# Supplementary Note: Sequence Changes in an Antibody Fv Against a MoaD/ThiS Family Protein

The target was a MoaD/ThiS family protein from Nonomuraea, possibly a single domain of it.

Target sequence: MATGKIRYWAAAKEAAGVAEEPFDALTLGELMTKITQNRTELARVVRRCSFLVDGTPVGRRPHDEVILGDGVTVEVLPPFAGG

Starting antibody Fv, heavy and light chains: VH: EVQLVESGGGLVQPDGSLRLSCAVSGYTIDDDYLQNWIRQTPGKGLEWVASVLFEEFKRYNPSVKGRITISRDGSKNTFYLQMNSLRAEDTAVYYCAKYDLLDDVFGFDVWGQGTLVTVSS VL: DIQLTQSPSSLSASVGDRVTITCRASKSLNVNGKNNLNWYQQKPGRAPKLLIYAASNLQSGVPSRFSGSGSGTDFTLTISSLQPEDFATYYCQQGNLKLPTFGQGTKVEIK

Computed backbone of the complex, before any changes:
């Protein structure tokens, strides 16, 4: 089991209710499932987010194919369209 | 066509200040694009200076942290580099550059023409 | 900091020659099976231009004589048949967005 830290920015931070939290997940897909359980607004926001895994963009890779190593930081970056 | 155009370079005295601008056309700086400043000197080559995605997401090279601030103005589709307490080692050509966070292209894919900043002795 | 060291620092070659430039990283650039290394071309008086991303992917509009290879810490840019317009300086760059870094450059002169 990989353990790490997920950090939320902007609208994702508001939807998560915290700036960051620890996680326990092996893939980005598993992580997305865990963080969105019982978090309807976060589930909506993350569908349009981009992600960094230890500073490296995920891009369009399927999230279940993105392996998370121990101690990684995942950053959740919503689109920044103004208002 | 995507285009980035720098302006604001010039001659400045040590400890002086200067603001560089990067005017963007062909995309909206509010999207999933990281906006970047990269500088180049004969001695140090290419050096990443700063990046901004949105107000709360800014990154700086440690070599310039505390003296340089990156910012953006979505209404003008423009981003900026505020440079304070300038030193001789800040003399360089400054480029602005785009990075798409969602595309499969992972690099600085479009650059401006560069603007020269000279910190006089 | 990830340091990138290019070899050679400069070279001269004839039109039609195969040219190889190497980039060595101070730590592995392999992240989740993706090698986070890019190549840029810079002609005198111009900004750098992205040629190769993620070690081996050719950027749109770049001639097929350019190719990239390598993994981990050792990477290579190859020009299969050097053309007069390939006279330029080439840079490798590692793509960790916390602190992107560039190699020192390799100047290619056409003889």
């Amino acid at each position: 089991m990989a353990t790490g830290k997920i950090r939320y920015w902007a609208a994702a931070k508001e939807a998560a209710g915290v700036a960051e939290e620890p996680f326990d997940a092996l893939t980005l897909g598993e992580l997305m499932t865990k963080i969105t359980q019982n978090r309807t607004e976060l589930a909506r926001v993350v569908r349009r987010c981009s992600f960094l895994v230890d500073g490296t963009p995920v891009g369009r890779r399927p999230h279940d194919e993105v392996i998370l190593g121990d101690g990684v930081t995942v950053e959740v970056l919503p689109p920044f369209a103004g208002g | 066509e995507v285009q980035l155009v720098e302006s604001g370079g010039g001659l400045v005295q040590p400890d002086g200040s200067l603001r560089l601008s990067c005017a963007v056309s062909g995309y909206t700086i509010d999207d999933d694009y990281l906006q970047n400043w990269i500088r180049q000197t004969p001695g140090k080559g290419l050096e990443w200076v700063a990046s901004v995605l949105f107000e709360e997401f800014k990154r700086y090279n440690p070599s310039v942290k505390g003296r340089i601030t990156i910012s953006r103005d979505g209404s003008k589709n423009t981003f900026y580099l505020q440079m304070n307490s300038l030193r001789a080692e800040d003399t360089a050509v400054y480029y602005c550059a785009k990075y798409d966070l969602l595309d499969d292209v992972f690099g600085f894919d479009v650059w401006g023409q560069g603007t020269l900043v000279t910190v006089s002795s | 900091d990830i340091q990138l060291t290019q070899s050679p620092s400069s070279l001269s070659a004839s039109v039609g020659d195969r040219v190889t430039i190497t980039c060595r990283a101070s730590k592995s650039l392999n992240v989740n099976g993706k090698n986070n290394l890019n190549w840029y071309q810079q002609k005198p008086g111009r900004a750098p231009k992205l040629l190769i991303y993620a070690a081996s992917n050719l950027q749109s509009g770049v001639p097929s004589r350019f190719s990239g290879s390598g993994s981990g810490t050792d990477f290579t840019l190859t020009i299969s048949s050097l053309q007069p317009e390939d006279f330029a300086t080439y840079y490798c760059q590692q793509g960790n967005l916390k602190l992107p870094t560039f190699g020192q450059g390799t100047k290619v002169e056409i003889k």

The structures and the outcomes below are all computed, not measured: they are in silico predictions of binding, based on how a model scored each interface. Residues are numbered sequentially along each chain.

## Heavy Phe57Tyr and heavy Asp103Thr

This candidate carried two heavy-chain changes to the starting sequence, which served as the first parent sequence. Phe57, in CDR-H2, packed against the target's Trp9, Leu52 and Leu77. Asp103, in CDR-H3, formed a salt bridge with the target's Arg60. It seemed that the Phe57Tyr/Asp103Thr variant would bind the target more strongly than the parent sequence, by the model's prediction, and both changes were carried forward. Tyr57 kept its packing on Trp9 and Leu77 but not on Leu52, and Thr103 made only slight contact with Gly59 and Arg60. The contacts did not explain why losing the salt bridge was tolerated, nor which change helped.

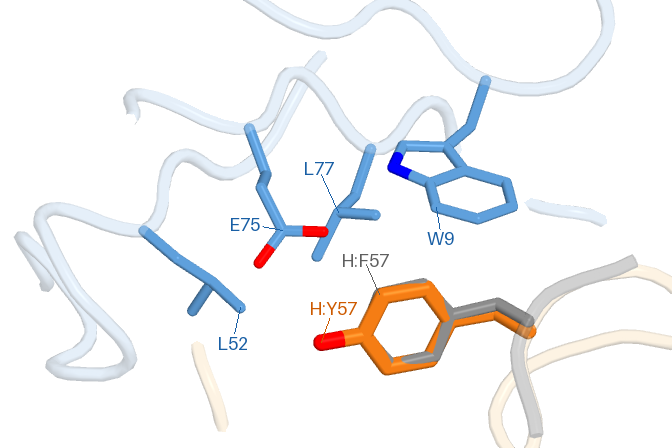
Close-up of heavy Phe57Tyr, with the old side chain in gray, the new one in orange and the target's Trp9, Leu52, Glu75 and Leu77 in blue. The close-ups each come from a single predicted structure, whose polar contacts are dashed; the description keeps to bonds found in a majority of the models.

## Heavy Phe54Leu and heavy Tyr57Asn

Both changes fell in CDR-H2. In the parent sequence, Phe54 packed against the target's Trp9, Ala10, Leu77 and Phe80, and its neighbor Tyr57 packed against Trp9 and Leu77. The model estimated that Phe54Leu with Tyr57Asn greatly diminished binding, so the parent sequence was kept. No reliable placement was predicted for either new residue. Losing two aromatic rings from a largely hydrophobic patch was a likely cause, though the two changes were not separated.

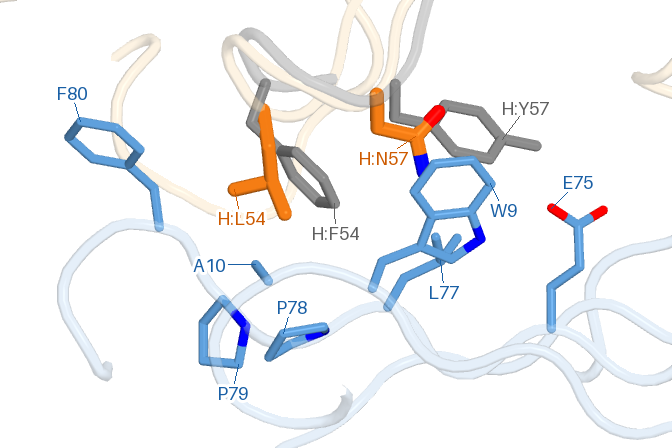
Close-up of heavy Phe54Leu and heavy Tyr57Asn, with the target's Trp9, Ala10, Glu75, Leu77, Pro78, Pro79 and Phe80.

## Heavy Asp30Leu and heavy Tyr99Glu

Asp30, in CDR-H1, shared backbone-to-backbone hydrogen bonds with the target's Phe80 and Ala81 and packed on Phe80. Tyr99, in CDR-H3, packed on the target's Pro57. The outcome for the Asp30Leu/Tyr99Glu variant was plain: it was predicted to bind the target far worse, and neither change was kept. The model did not settle on a position for Leu30 or Glu99. Putting a charged side chain where an aromatic one had met a proline may have contributed.

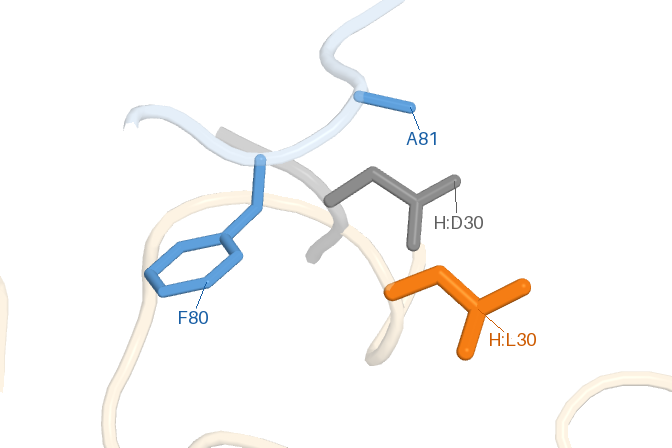
Close-up of heavy Asp30Leu, with the target's Phe80 and Ala81.

## Heavy Tyr57Leu and light Asn36Gly

Here Tyr57Leu was examined together with a light-chain change, Asn36Gly. Tyr57 packed on the target's Trp9 and Leu77, while Asn36, in CDR-L1, made only slight contact with the target's Thr56. Predicted binding to the target was severely diminished by the pair, and the parent sequence stood. Neither new residue could be placed with any certainty. Leu57 was hydrophobic but not aromatic, which may have suited Trp9 less well; the share owed to Gly36 was unknown.

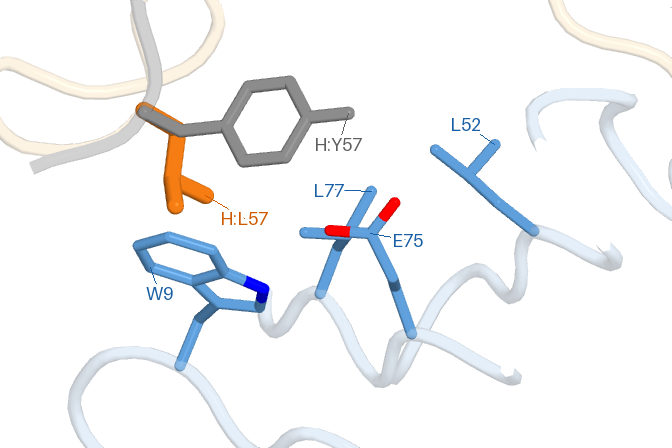
Close-up of heavy Tyr57Leu, with the variant laid onto the earlier design's pose, and the target's Trp9, Leu52, Glu75 and Leu77.

## Heavy Thr103Pro and heavy Asp104Gly

These adjacent changes lay in CDR-H3. Thr103 had slight contact with the target's Gly59 and Arg60, and Asp104 lay lightly against Val58, Gly59, Arg60 and Arg61. Thr103Pro with Asp104Gly strongly weakened predicted binding to the target, and the parent sequence was retained. The modelled position of both residues was too uncertain to interpret. One plausible factor was the loss of a negative charge beside two arginines, but the proline could equally have been responsible.

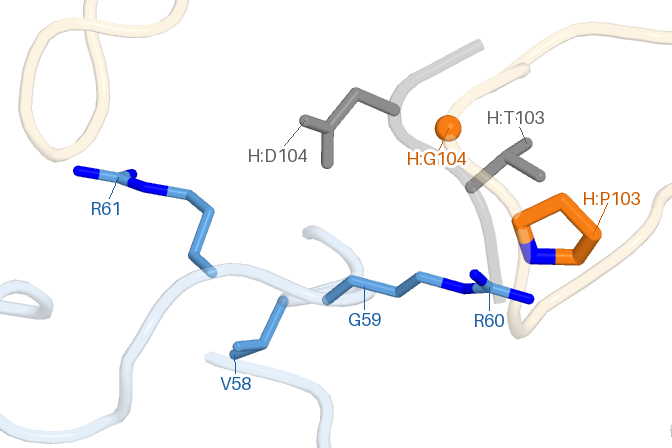
Close-up of heavy Thr103Pro and heavy Asp104Gly, with the target's Val58, Gly59, Arg60 and Arg61.

## Heavy Glu56Asp and light Leu97Phe

Glu56, in CDR-H2, packed on the target's Trp9, and its side chain hydrogen-bonded to the backbone of Ala10. Leu97, in CDR-L3, packed on the target's Leu52 and Pro57 and shared a backbone-to-backbone hydrogen bond with Gly55. Introducing Glu56Asp and Leu97Phe into the binder lowered its predicted affinity for the target by a wide margin, and both were dropped. The model offered no dependable contacts for either replacement. Both changes altered side-chain size, one shorter and one bulkier, and either may have upset the fit.

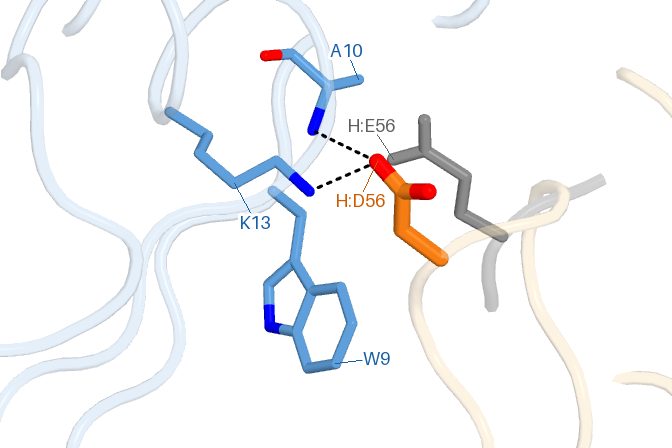
Close-up of heavy Glu56Asp, with the target's Trp9, Ala10 and Lys13.

## Heavy Asp30Ser and heavy Phe106Gly

Asp30 was changed again, this time to serine, alongside Phe106 in CDR-H3. Asp30 had its backbone hydrogen bonds to the target's Phe80 and Ala81 and its packing on Phe80; Phe106 packed on the target's Pro57. It seemed that the Asp30Ser/Phe106Gly variant would bind the target less strongly than the parent sequence, on the model's prediction, so the parent sequence stayed. Ser30 kept only slight contact with Phe80, Ala81 and Gly82, Gly106 held no lasting contact, and heavy Leu101 lost its packing on Ser50. The missing aromatic side chain at 106 was a probable contributor.

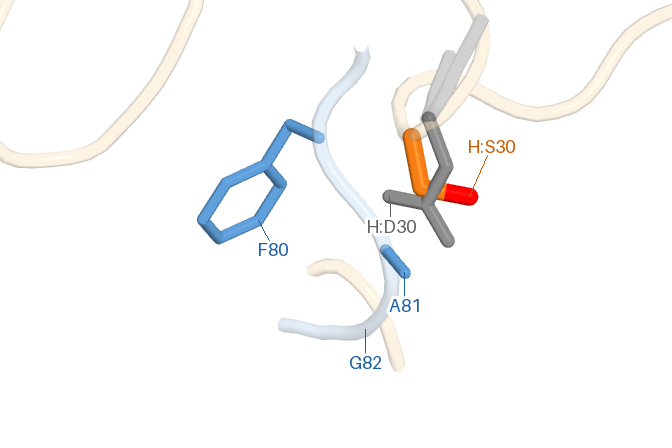
Close-up of heavy Asp30Ser, with the target's Phe80, Ala81 and Gly82.

## Heavy Asp32His and heavy Leu102Gly

Asp32, in CDR-H1, packed on the target's Pro79. Leu102, in CDR-H3, lay lightly against the target's Ser50, Gly59 and Arg60. The model estimated that Asp32His with Leu102Gly boosted binding, and the pair entered the parent sequence. His32 hydrogen-bonded to the backbone of the target's Arg48 and to Ser50, and packed on Cys49 and Pro79. Gly102 kept slight contact with Ser50 and Arg60. Nearby, heavy Asp104 now packed on Arg60 and heavy Phe106 on Val58 and Gly59, while heavy Phe54 lost Leu77 and heavy Leu101 lost Ser50. The new polar contacts of His32 probably helped, but the share due to Gly102 was not isolated.

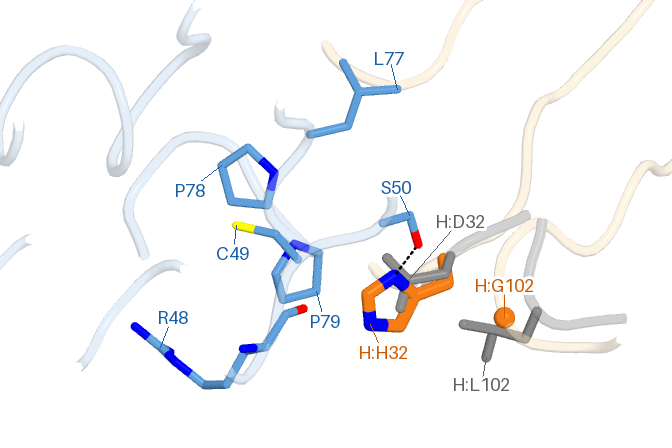
Close-up of heavy Asp32His and heavy Leu102Gly, with the target's Arg48, Cys49, Ser50, Leu77, Pro78 and Pro79.

## Light Asn36Met and light Lys98Asn

Both changes were in the light chain. Asn36, in CDR-L1, hydrogen-bonded to the target's Thr56, and Lys98, in CDR-L3, packed on the target's Asp54 and Gly55. The result for the Asn36Met/Lys98Asn variant was straightforward: it was predicted to bind the target better, and both changes were carried forward. Met36 packed on Thr56 and Pro57, while Asn98 made only slight contact with Asp54 and Gly55. Heavy Glu56 regained its hydrogen bond to the backbone of Ala10, and heavy Leu101 lost packing on Pro57. The hydrophobic methionine plausibly suited Pro57, although the two changes were not tested apart.

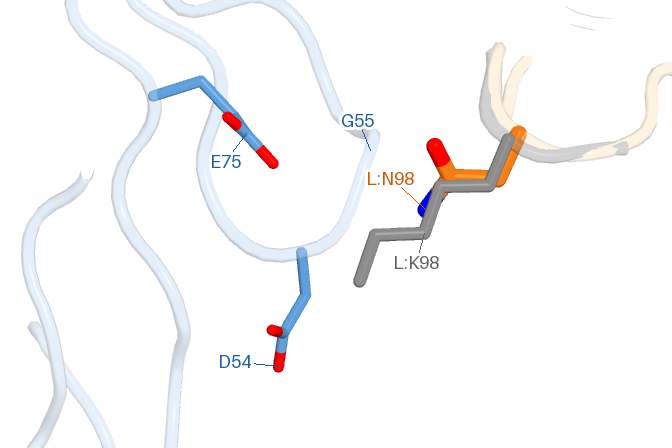
Close-up of light Lys98Asn, with the target's Asp54, Gly55 and Glu75.

## Heavy Tyr57Phe and light Val31Ile

Here the return of Phe57 was examined together with light Val31Ile. Tyr57 packed on the target's Trp9 and Leu77, and Val31, in CDR-L1, packed on the target's Thr56. Predicted binding to the target was essentially unaffected by the pair, and the parent sequence was left as it was. Phe57 and Ile31 packed on the same target residues as their predecessors, though heavy Glu56 lost its hydrogen bond to Ala10. Both replacements preserved the character of the original side chain, which probably explained the small effect.

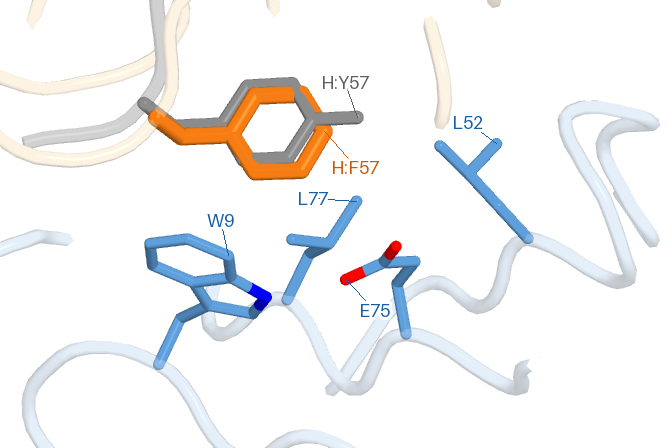
Close-up of heavy Tyr57Phe, with the target's Trp9, Leu52, Glu75 and Leu77.

## Heavy Leu101Ile and heavy Gly102Leu

This candidate restored leucine at 102 and changed its neighbor in CDR-H3. Leu101 had slight contact with the target's Ser50, Leu52, Pro57, Gly59 and Leu77, and Gly102 with Ser50 and Arg60. Leu101Ile with Gly102Leu weakened predicted binding to the target, and the parent sequence was kept. Ile101 and Leu102 both packed on Ser50, and heavy Phe54 regained Leu77, but heavy His32 lost its hydrogen bond to the backbone of Arg48. The added bulk at 102 may have disturbed that contact.

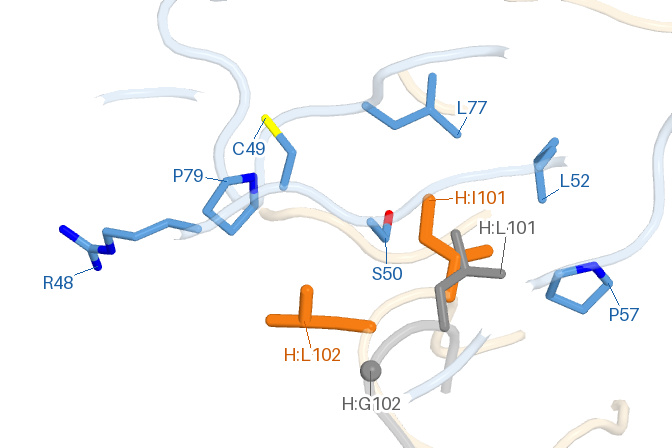
Close-up of heavy Leu101Ile and heavy Gly102Leu, with the target's Arg48, Cys49, Ser50, Leu52, Pro57, Leu77 and Pro79.

## Heavy Asp30Glu and heavy Tyr57Phe

In the current parent sequence, Asp30 had only slight contact with the target's Pro79 and Phe80, and Tyr57 packed on Trp9 and Leu77. Introducing Asp30Glu and Tyr57Phe into the binder kept its predicted affinity for the target about the same, and neither was adopted. Glu30 packed on Phe80, and Phe57 held the contacts of the tyrosine. The backbone of heavy Leu101 gained a hydrogen bond to Ser50, whereas heavy Glu56 lost its bond to Ala10; these shifts may have offset each other.

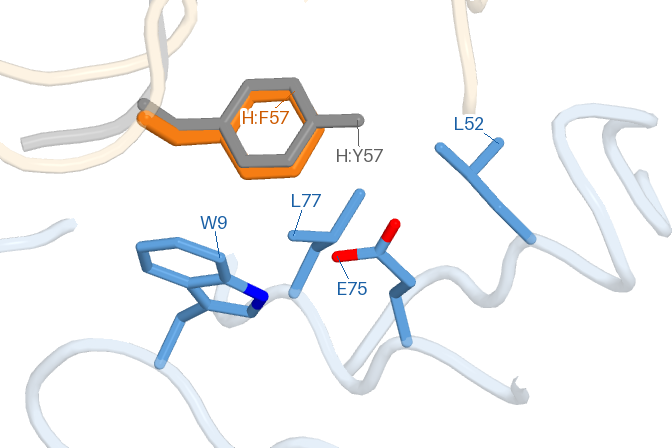
Close-up of heavy Tyr57Phe, examined alongside heavy Asp30Glu, with the target's Trp9, Leu52, Glu75 and Leu77.

## Heavy Asp30Asn and heavy Tyr57Phe

The same Tyr57Phe change was paired with asparagine at 30. The old residues were as before: Asp30 lightly against the target's Pro79 and Phe80, Tyr57 against Trp9 and Leu77. It seemed that the Asp30Asn/Tyr57Phe variant would bind the target about as strongly as the parent sequence, again as a prediction, and the parent sequence did not change. Asn30 packed on Phe80, and Phe57 again packed on Trp9 and Leu77. Asparagine is close to aspartate in size but uncharged, so the charge at 30 was probably not critical.

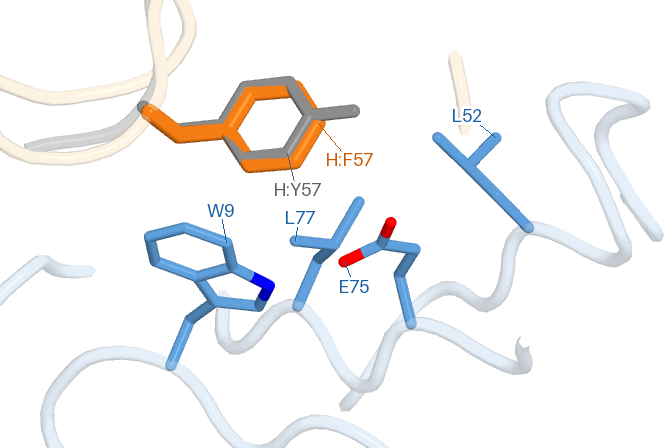
Close-up of heavy Tyr57Phe, examined alongside heavy Asp30Asn, with the target's Trp9, Leu52, Glu75 and Leu77.

## Heavy Thr103Pro and light Leu97Asn

Thr103 had slight contact with the target's Gly59 and Arg60. Light Leu97 packed on the target's Pro57 and shared a backbone-to-backbone hydrogen bond with Gly55. The model estimated that Thr103Pro with Leu97Asn greatly diminished binding, and the parent sequence was retained. Neither Pro103 nor Asn97 was positioned with confidence. Replacing a hydrophobic side chain with a polar one beside Pro57 may have been costly, but the proline at 103 was an equally open explanation.

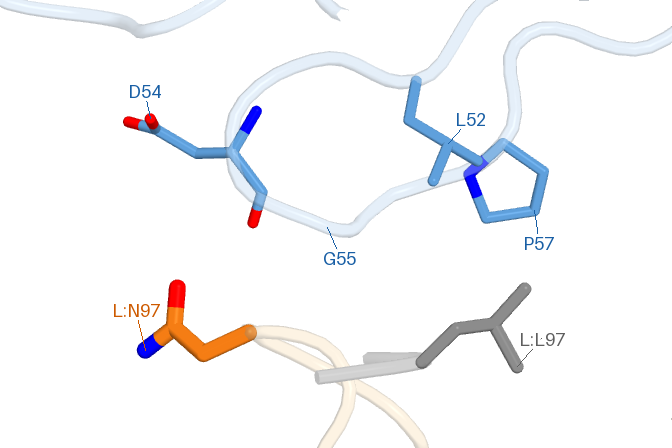
Close-up of light Leu97Asn, with the variant laid onto the earlier design's pose, and the target's Leu52, Asp54, Gly55 and Pro57.

## Heavy His32Asp and light Lys34Val

This candidate returned aspartate to position 32 and changed Lys34 in CDR-L1. His32 hydrogen-bonded to Ser50 and to the backbone of Arg48 on the target, and packed on Cys49, Ser50 and Pro79. Lys34 packed on the target's Arg61. The finding for the His32Asp/Lys34Val variant was clear: it was predicted to bind the target far worse, and neither change was kept. The binder took up a different pose, in which Asp32 packed on and formed a salt bridge with Arg60 and Val34 packed on Gly55. The new salt bridge apparently did not make up for the contacts lost.

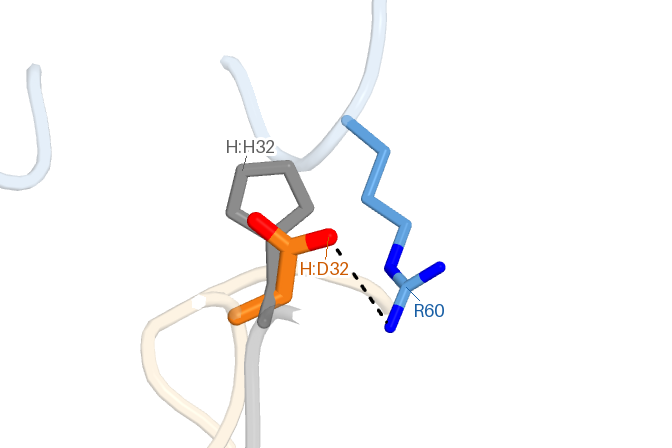
Close-up of heavy His32Asp, with the old binder laid onto the new pose, and the target's Arg60.

## Heavy Asp30Ser and heavy Thr103Arg

Here Asp30Ser was examined with an arginine at 103. Asp30 lay lightly against the target's Pro79 and Phe80, and Thr103 against Gly59 and Arg60. Predicted binding to the target was diminished by the pair, and the parent sequence was unchanged. Ser30 packed on Phe80, and Arg103 still made only slight contact with Gly59 and Arg60. A second positive charge near Arg60 was probably unfavorable, though the effect of Ser30 was not separated.

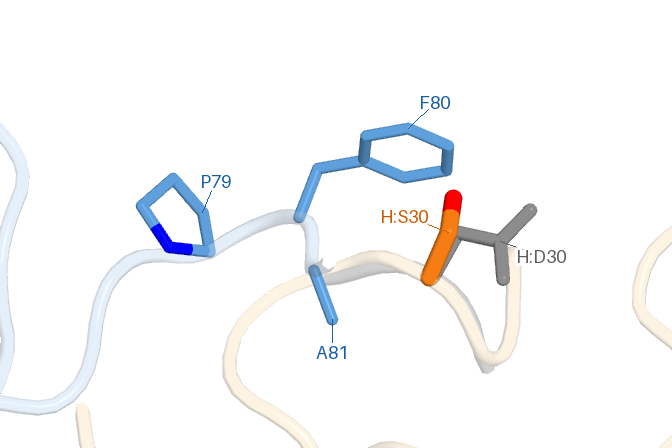
Close-up of heavy Asp30Ser, with the target's Pro79, Phe80 and Ala81.

## The best sequence overall

The best candidate was the one that introduced light Asn36Met and Lys98Asn on top of heavy Phe57Tyr, Asp103Thr, Asp32His and Leu102Gly. It was predicted to bind far more strongly than the starting sequence.

Final antibody Fv, heavy and light chains: VH: EVQLVESGGGLVQPDGSLRLSCAVSGYTIDDHYLQNWIRQTPGKGLEWVASVLFEEYKRYNPSVKGRITISRDGSKNTFYLQMNSLRAEDTAVYYCAKYDLGTDVFGFDVWGQGTLVTVSS VL: DIQLTQSPSSLSASVGDRVTITCRASKSLNVNGKNMLNWYQQKPGRAPKLLIYAASNLQSGVPSRFSGSGSGTDFTLTISSLQPEDFATYYCQQGNLNLPTFGQGTKVEIK

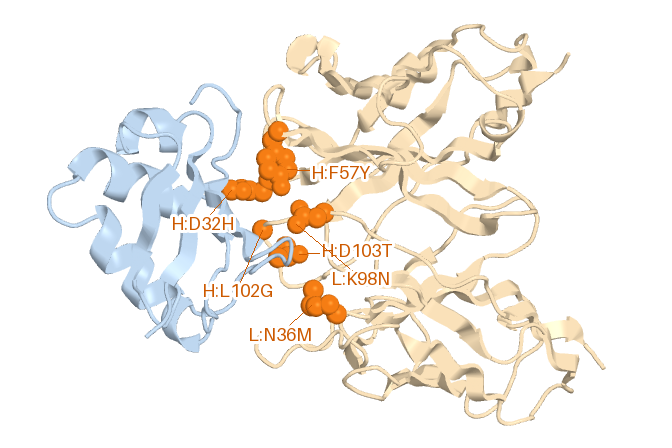
The whole final complex, with the target in pale blue, the binder in pale orange and the side chains that differ from the start as orange spheres.

## What this target wants from a binder

The predictions favored an aromatic residue at heavy 57, against the target's Trp9 and Leu77. Tyrosine and phenylalanine were nearly interchangeable there in the later parent sequence, while asparagine and leucine appeared only in candidates that fared far worse. Phenylalanine at heavy 54 and glutamate at heavy 56 completed this patch around Trp9 and Ala10, and the single replacement tried at each came in a poor pair.

Around the target's Pro57, the predictions favored hydrophobic side chains: heavy Tyr99 and Phe106, and light Leu97 and Met36. At heavy 32, histidine reached Arg48 and Ser50 and was favored over aspartate in both comparisons, each time with a second change present. Glycine at heavy 102 was likewise favored over leucine in two paired comparisons.

Near Arg60, the predictions favored keeping heavy Asp104 and a small, uncharged Thr103; proline and arginine at 103 are best avoided, with the caution that neither was tested alone. Heavy 30 accepted aspartate, glutamate or asparagine, whereas serine and leucine occurred only in weaker pairs. Because every candidate carried two changes, these preferences remain provisional until single changes are examined.